The target was serine-threonine kinase receptor-associated protein from Viridiplantae.

Target sequence: MRPILLKGHERPLTQVKYNREGDLLVSCAKNLQPCLWSSDDGRRIGTYEGHNGAVWTCDMTWDSDRLITGSADQTIRIWDLPTGKELFEIRHREPCRAVKLSAGERFLAATTDAFIESPPGIHIYNFAEDVSEQSATPVVAWTVPKGRITRVYWTDCNRKLITSHDGGLVRRWDVEVSRPQGLGLLAAGRVGAVFTTGGEDGYVRVHHMDLDYFTTKFF

Starting minibinder sequence: DRVDVEIDGHSVSLPDEQEELIPELIEFLKSISAEVQDIIVAPNGDFAVAFRRDGDSYILIFRR

Predicted structure:
């Protein structure tokens, strides 16, 4: 087996993701343009031009038809993955740190950094199957205590979010998008296993502990 | 059939067929003074190592 070397970005990488099939790979970095690569042969397929700041985060749809990116330029952008065309822009007042599609892709979670006097936040959007129906208005918007939110992902069949924060703190949030009053922070984490792997991503990596172990032992 | 491995302070779960590559990978990354940024596992068992070396960023892909 011969490994394939991609000559990546000139700036530090912020996130790298495979699509579901494993034949495509997206790289985000502190320079402005995410790149799409063929993981089969390492060819650069294209770039996504439009952001005016570091791109911190990305996610891809299940069918690899759309890319979602979040940036220090205070925007979330939705792109046509095969062509690189920008399809939609969601503008915040704060930099976007993390984005994550829900299972089934009905919702998009996005987190923002603190900016000026705004605290960090969590936003949930409906994610439209047809982009002409996409709304830039969140169905949920929460603020959180100080501390950068570094990662977000959905759990419990889209009923909960998990966020990781600077300092190794993990929080779990109940999501009830069908209720008019929504839910706030439910439990600041009983800190689970905390691994820092270096770099600026601050990501907590838990490879030897599954969710059931983590939940049982520490909640 | 998965194995937990650690590469430059990053823990990752890989299909066990990939385990025999890990010692050589660790030696290679050390030999070039690479700083591992992340390890990404594809659903099909391929994996990639994102690293920095001499101010540049690279991605090294391992296909099954």
């Amino acid at each position: 087996m011969r490994p394939i070397l991609l000559k990546g970005h000139e700036r530090p990488l912020t996130q790298v993701k495979y699509n579901r099939e494993g034949d495509l790979l997206v790289s985000c970095a502190k320079n402005l343009q995410p790149c799409l690569w063929s993981s089969d042969d390492g060819r650069r397929i294209g770039t996504y031009e439009g952001h005016n700041g570091a791109v911190w985060t990305c996610d891809m749809t299940w069918d690899s038809d759309r890319l979602i990116t979040g940036s220090a330029d205070q925007t979330i952008r939705i792109w046509d993955l095969p062509t690189g065309k920008e399809l939609f822009e969601i503008r915040h007042r704060e930099p976007c740190r993390a984005v994550k599609l829900s299972a089934g892709e009905r919702f998009l979670a996005a987190t923002t950094d603190a900016f000026i006097e705004s605290p960090p936040g969590i936003h949930i959007y409906n994610f439209a199957e047809d982009v002409s129906e996409q709304s830039a208005t969140p169905v949920v918007a929460w603020t959180v205590p100080k501390g950068r939110i570094t990662r977000v992902y959905w759990t419990d069949c889209n009923r909960k979010l998990i966020t990781s924060h600077d300092g190794g703190l993990v929080r779990r949030w109940d999501v009830e998008v069908s209720r008019p009053q929504g839910l706030g922070l439910l439990a600041a984490g009983r800190v689970g296993a905390v691994f820092t792997t270096g770099g600026e991503d601050g990501y907590v990596r838990v490879h030897h502990m599954d969710l059931d172990y983590f939940t049982t032992k520490f909640f | 059939d998965r194995v937990d491995v650690e590469i430059d302070g990053h823990s990752v779960s890989l299909p066990d067929e990939q385990e025999e590559l890990i010692p050589e990978l660790i030696e290679f990354l050390k030999s070039i003074s690479a700083e591992v940024q992340d390890i990404i596992v594809a659903p099909n068992g391929d994996f990639a190592v994102a690293f920095r070396r001499d101010g540049d960023s690279y991605i090294l892909i391992f296909r099954r």

All structures and effects described here were predicted by a model and have not been verified by measurement.

Binding was first examined for serine 11 to alanine with glycine 55 to leucine, and the predicted result was near parity with the starting design, which remained the running best. Binder Ser11 had only grazed target Arg205 and His207, and alanine made no lasting contact. Position 55 stayed at the fringe of target Glu10, while binder Ile59 lost its packing against target Leu13.

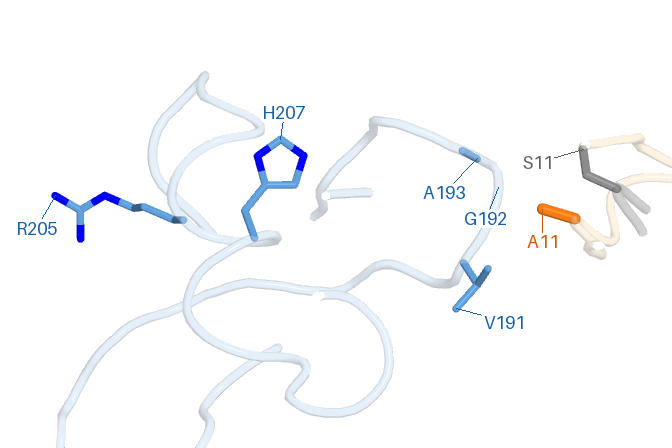
Serine 11 to alanine near target Arg205 and His207, with the old side chain gray, the new one orange and target residues blue. Dashes in these pictures mark polar contacts in a single prediction; the discussion ignores those that don't recur across predictions.

The next variant carried leucine 21 to methionine and alanine 42 to serine; its predicted affinity roughly matched the running best, and it was set aside. Met21, in the binder's helix, reached target Met1, and Ser42, in its second strand, lay against target Tyr18 as alanine had. The added hydroxyl found no hydrogen-bond partner on the target.

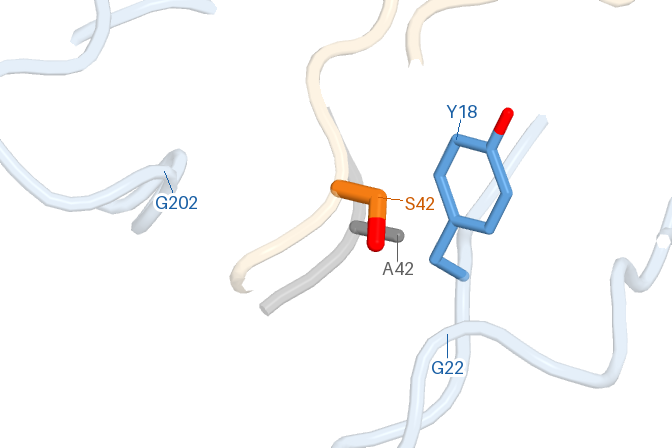
Alanine 42 to serine, with target Tyr18 and Gly22.

Binding was evaluated for alanine 42 to valine with arginine 64 to glutamate, which hurt predicted binding badly. The variant could not be placed reliably on the target and was dropped. Binder Ala42 had rested on target Tyr18, whereas binder Arg64 had no regular partner. A branched side chain may have fitted poorly beside the ring, although the charge reversal could also have contributed.

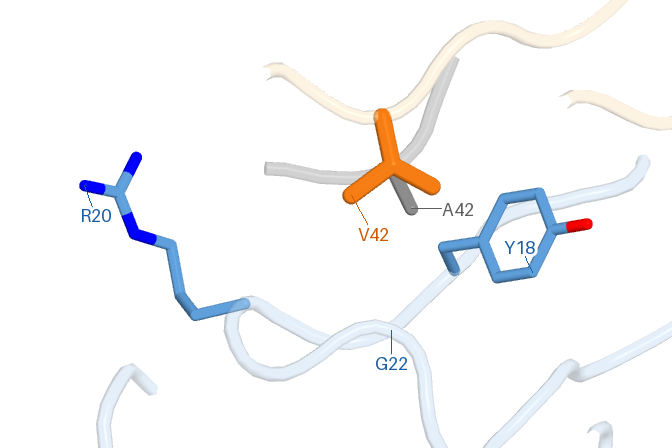
Alanine 42 to valine, with target Tyr18, Arg20 and Gly22.

Changing phenylalanine 51 to isoleucine, isoleucine 59 to leucine, arginine 63 to threonine and arginine 64 to glycine loosened the binder's predicted hold. Binder Phe51 had covered target Leu5, binder Ile59 had nestled among target Leu6, Leu13 and Val16, and binder Arg63 had formed a salt bridge with target Asp40. Altered hydrophobic shapes and lost charge were both plausible costs, but the discarded variant gave no dependable complex to inspect.

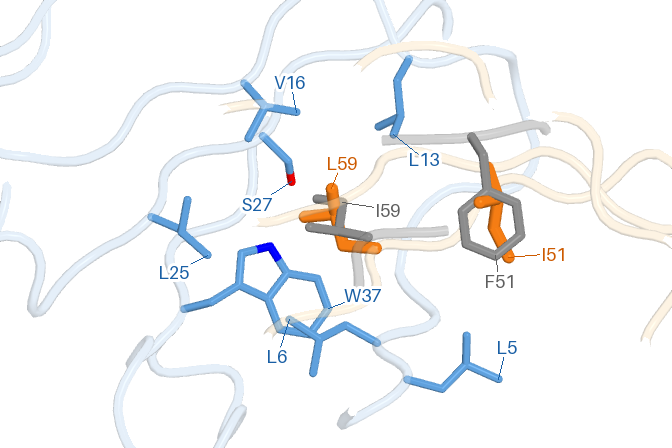
Isoleucine 59 to leucine and phenylalanine 51 to isoleucine, with target Leu5, Leu6, Leu13 and Val16.

Aspartate 8 to glutamine and alanine 42 to histidine were evaluated together, and the result was predicted to bind more tightly than the running best. Position 8 engaged the target neither before nor after. Binder His42 kept alanine's contact with target Tyr18, extended over Arg20, Glu21 and Gly22, and hydrogen-bonded to the backbone of Asn19, Arg20 and Gly22. A flat ring with polar nitrogens can both pack and bond against such a loop, making histidine the likelier contributor. Both replacements were kept.

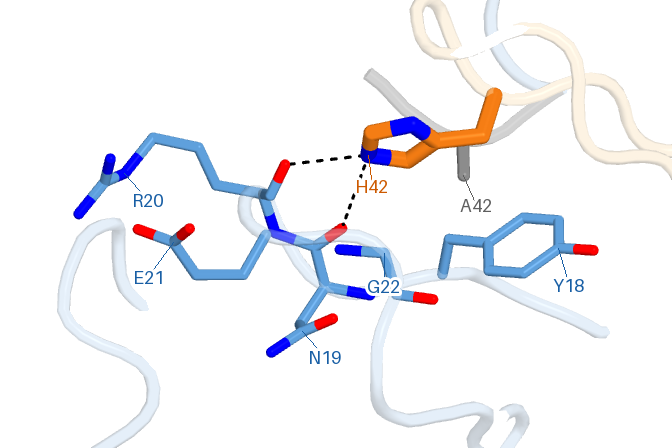
Alanine 42 to histidine, with target Tyr18 through Gly22.

With serine 11 to asparagine, glutamine 18 to valine, alanine 48 to tyrosine and arginine 63 to tryptophan in place, predicted binding fell steeply. No clear binding mode emerged, and the running best stood. Binder positions 11 and 18 had lacked stable contacts, but Ala48 had sat against target Tyr18, where a large ring might not fit. Tryptophan also could not replace arginine's salt bridge to target Asp40.

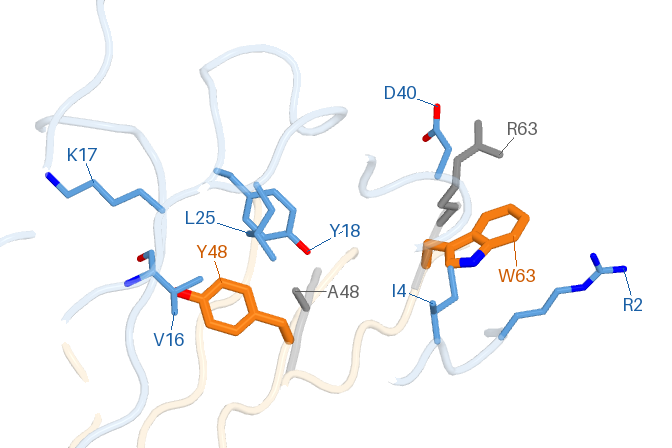
Arginine 63 to tryptophan and alanine 48 to tyrosine, with target Tyr18, Leu25 and Asp40.

For glutamine 37 to tyrosine with aspartate 38 to phenylalanine, the computed result was a gain in binding over the running best. In the binder's second strand, Gln37 had hydrogen-bonded to the backbone of target Leu13, and Asp38 had merely brushed target Arg151. As the binder shifted, its Tyr37 covered target Pro12 and Leu13, and its Phe38 lay along target Leu13 through Val16. Burying this stretch under aromatic rings probably outweighed the lost hydrogen bond. Both were carried forward.

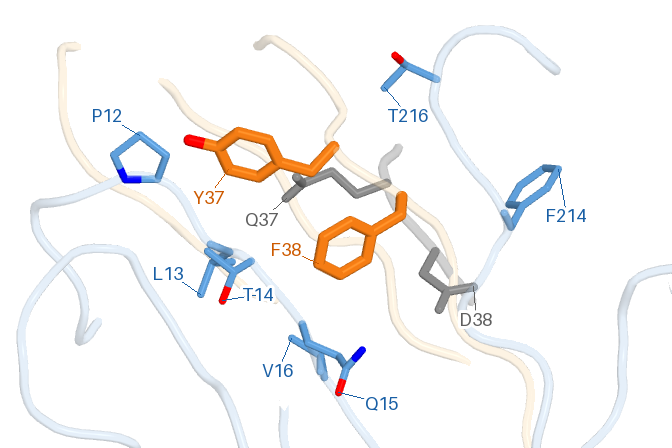
Aspartate 38 to phenylalanine and glutamine 37 to tyrosine, with target Pro12 through Val16.

Another variant bore glutamate 19 to lysine and arginine 64 to asparagine; modelled affinity was about that of the running best, which was retained. Helix position 19 stayed out of the interface, and position 64 gave up a glancing contact with target Met1. In the adjusted pose, binder Gln8 met target Lys17 and Tyr18, perhaps offsetting packing lost at target Met1 and Pro3.

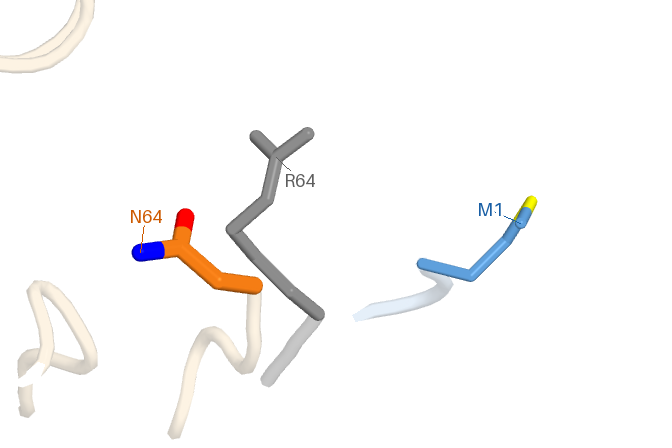
Arginine 64 to asparagine, with target Met1.

Serine 57 to glycine was evaluated alone and greatly harmed predicted binding, so serine stayed. In the binder's fourth strand, Ser57 had paired backbones with target His9, packed against His9 and Leu13, and hydrogen-bonded to the backbone of Arg11. With glycine, the binder's placement became uncertain. Removing the side chain and making the strand more flexible probably undid this anchor.

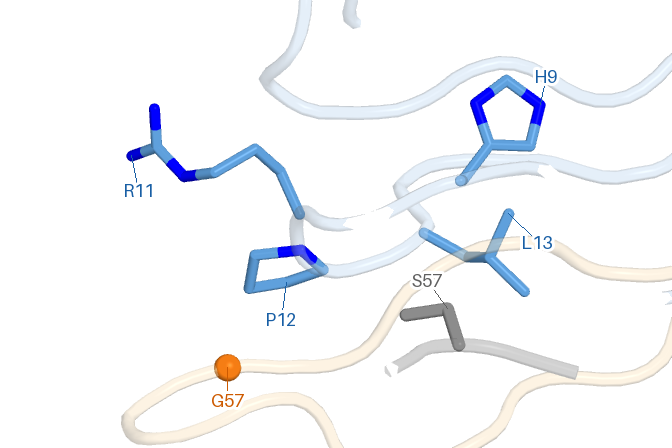
Serine 57 to glycine, laid onto the earlier pose, with target His9, Arg11, Pro12 and Leu13.

The change of isoleucine 40 to valine with serine 57 to asparagine tightened the predicted hold and became the running best. Binder Val40 touched target Val16 and Tyr18, as isoleucine had. Binder Asn57 gave up the backbone pairing with target His9, but hydrogen-bonded to the backbone of His9 and Arg11 and still touched Leu13. Its longer amide may have suited this loop, although the pose moved and neither replacement was tested alone.

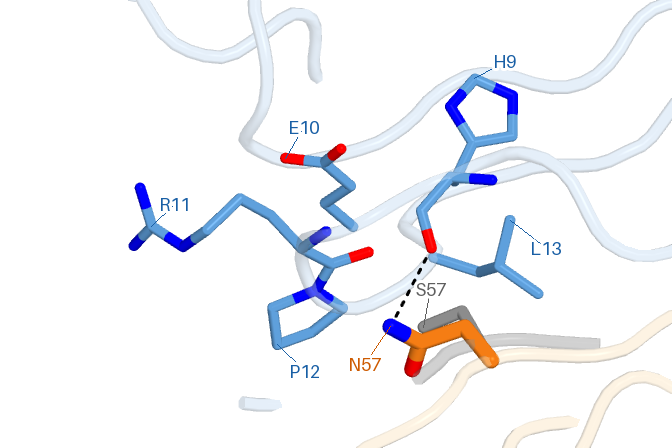
Serine 57 to asparagine, with target His9 through Leu13.

Arginine 2 to tryptophan, valine 41 to serine, phenylalanine 51 to tryptophan and isoleucine 59 to phenylalanine gave a binder predicted to be far looser than the running best. It had no trustworthy pose and was abandoned. Binder positions 2 and 41 had offered little contact, whereas 51 had met target Leu5, and 59 target Leu6, Leu13 and Val16. Larger aromatics may have overfilled these hydrophobic sites.

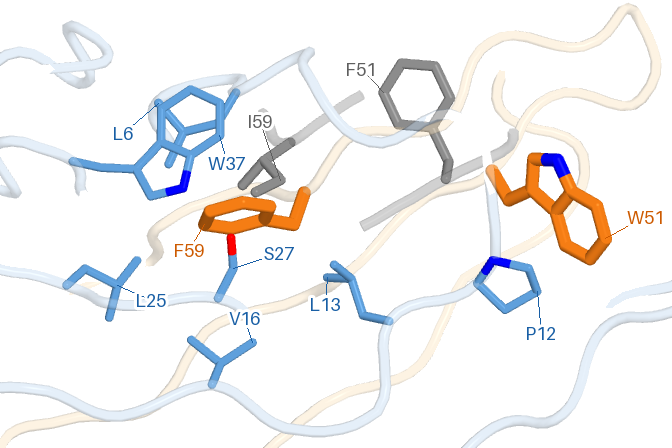
Isoleucine 59 to phenylalanine and phenylalanine 51 to tryptophan, with target Leu6, Leu13, Val16 and Leu25.

With histidine 42 to lysine and asparagine 57 to isoleucine in place, computed binding dropped sharply, and neither was kept. Both original residues had hydrogen-bonded to target loop backbone, His42 around Arg20 and Asn57 at His9 and Arg11. Isoleucine's side chain cannot do this, and flexible lysine is a poor mimic of a ring, though without a credible pose these remained inferences.

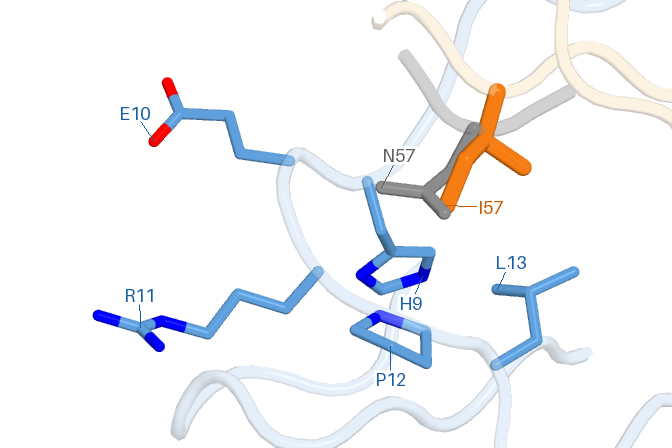
Asparagine 57 to isoleucine, with target His9 through Leu13.

Binding was examined for histidine 10 to asparagine, histidine 42 to leucine, alanine 50 to serine and isoleucine 61 to leucine, and the prediction was a large loss. Binder positions 10 and 50 remained marginal. Binder Leu42 still touched target Tyr18 and Gly22 but lacked histidine's hydrogen bonds, a likely cost. Binder Leu61 kept its backbone pairing while trading packing on target Leu25 for Ile4, which may also have mattered. The running best was unchanged.

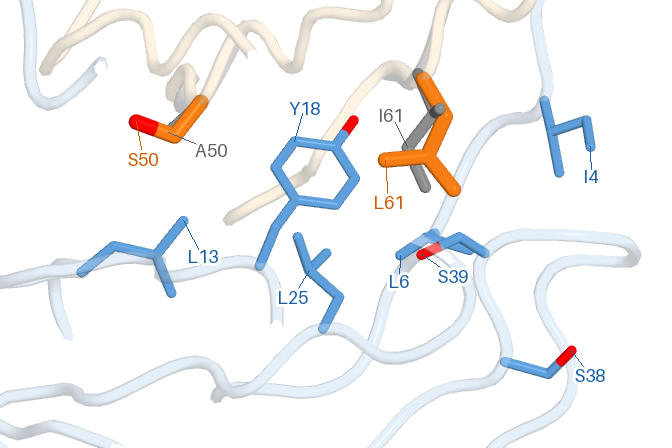
Isoleucine 61 to leucine and alanine 50 to serine, with target Ile4, Leu6, Leu13, Leu25 and Ser39.

A further variant combined tyrosine 37 to aspartate with arginine 63 to lysine; expected affinity decreased greatly, and it was rejected. No convincing complex was obtained. Aspartate put a short, charged group in place of the ring covering nonpolar target Pro12 and Leu13. That seemed the likelier cause, since lysine preserved the positive charge that had paired with target Asp40.

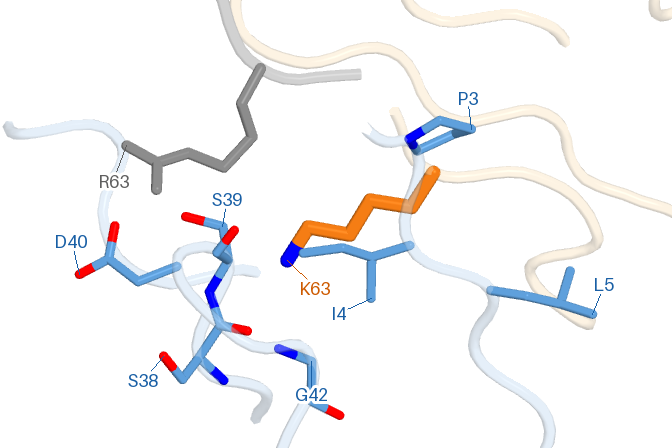
Arginine 63 to lysine, laid onto the earlier pose, with target Ile4, Ser39 and Asp40.

Binding was evaluated for histidine 10 to proline, which was predicted to help and was adopted. His10, in a binder loop, had no persistent contact, whereas Pro10 packed against target Tyr213. The binder resettled, its Asp4 and Glu6 forming salt bridges with target Arg151 and Lys17, respectively, while some packing at target Met1 and Leu13 was lost. Proline may have stiffened the loop in a shape that favored the new contacts.

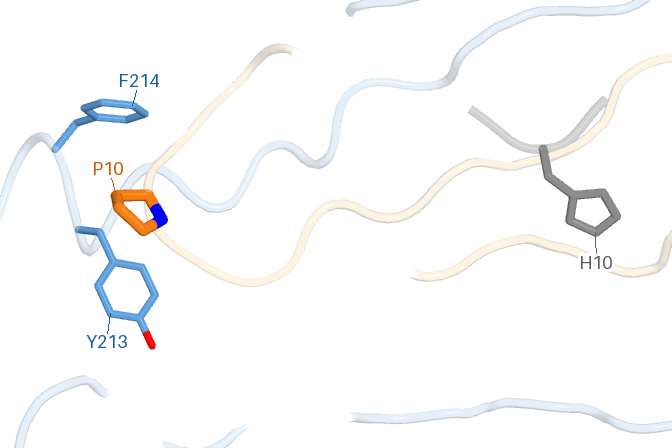
Histidine 10 to proline, with the old binder laid onto the new pose beside target Tyr213 and Phe214.

Changing arginine 2 to glutamate, proline 23 to arginine, phenylalanine 62 to methionine and arginine 63 to lysine made the modelled hold tighter, and all were kept. Binder position 2 lost contact with target Val204, position 23 remained uninvolved, and Met62 inherited the packing on target Met1 and Pro3. Binder Lys63 retained the salt bridge to target Asp40 but lost hydrogen bonds to target Gly22 and Ser39. The pose shifted, bringing binder Leu21 onto target Met1 and binder Ala48 onto target Leu25, yet the contacts did not clearly explain the gain.

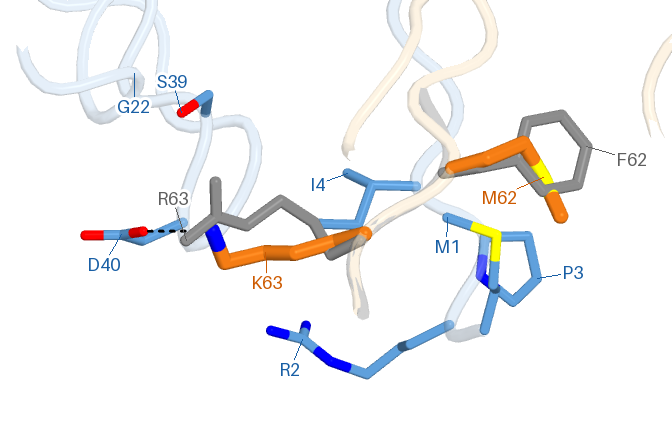
Arginine 63 to lysine and phenylalanine 62 to methionine, with target Met1, Pro3, Gly22, Ser39 and Asp40.

Tyrosine 58 to glutamine gave a binder predicted to be about as tight as the running best, so tyrosine stayed. Both side chains lay against target Leu5 and Lys7, suggesting that a ring was not essential there. Binder Asp56 lost a salt bridge with target Lys7, while binder Asn57 gained contacts with target His9 and Glu10.

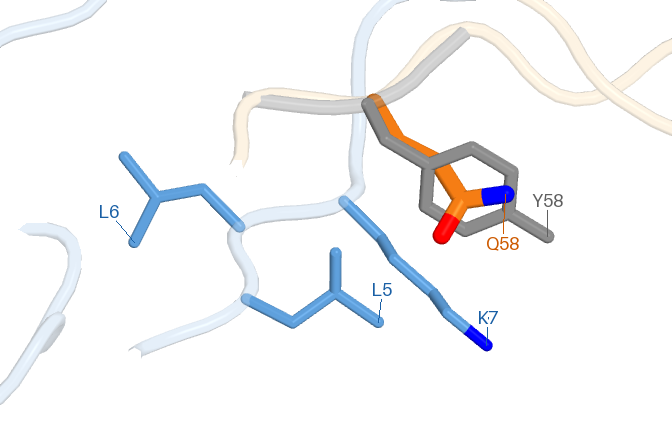
Tyrosine 58 to glutamine, with target Leu5, Leu6 and Lys7.

The best design overall carried Glu2, Gln8, Pro10, Arg23, Tyr37, Phe38, Val40, His42, Asn57, Met62 and Lys63. It was predicted to bind far better than the starting design, through a confidently modelled interface.

Final sequence: DEVDVEIQGPSVSLPDEQEELIRELIEFLKSISAEVYFIVVHPNGDFAVAFRRDGDNYILIMKR

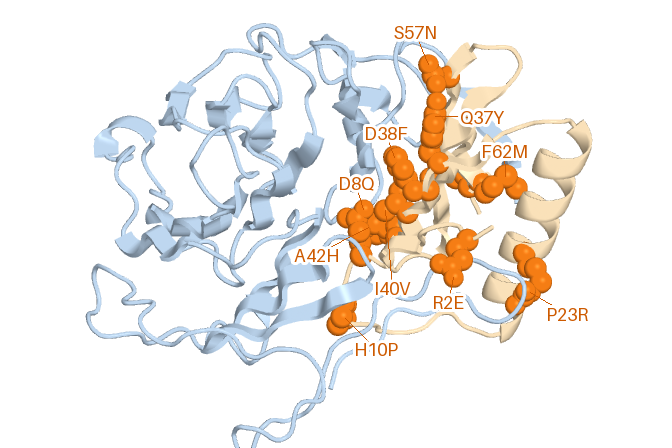
The final complex, with the target pale blue, the binder pale orange and side chains that differ from the start as orange spheres.

The predictions favored a binder whose fourth strand paired with the target's N-terminal segment, joining the backbones of binder positions 59, 61 and 63 to target Leu6, Ile4 and Arg2. Along that strand they favored isoleucine at 59 and 61, a positive charge at 63 for target Asp40, and a compact hydrogen-bonding side chain at 57. In the second strand they favored aromatics at 37 and 38 over target Pro12 through Val16, a branched hydrophobic residue at 40, and histidine at 42 against the loop following target Tyr18. Binder Ala48 and Phe51 supplied further packing, and proline at 10 came with new peripheral salt bridges.

Glycine at binder position 57 was the clearest thing to avoid. The predictions also disfavored variants with aspartate at 37, valine, leucine or lysine at 42, tyrosine at 48, isoleucine at 57, reshaped hydrophobic side chains at 51, 59 or 61, or an uncharged residue at 63, although each of these was seen only alongside other replacements.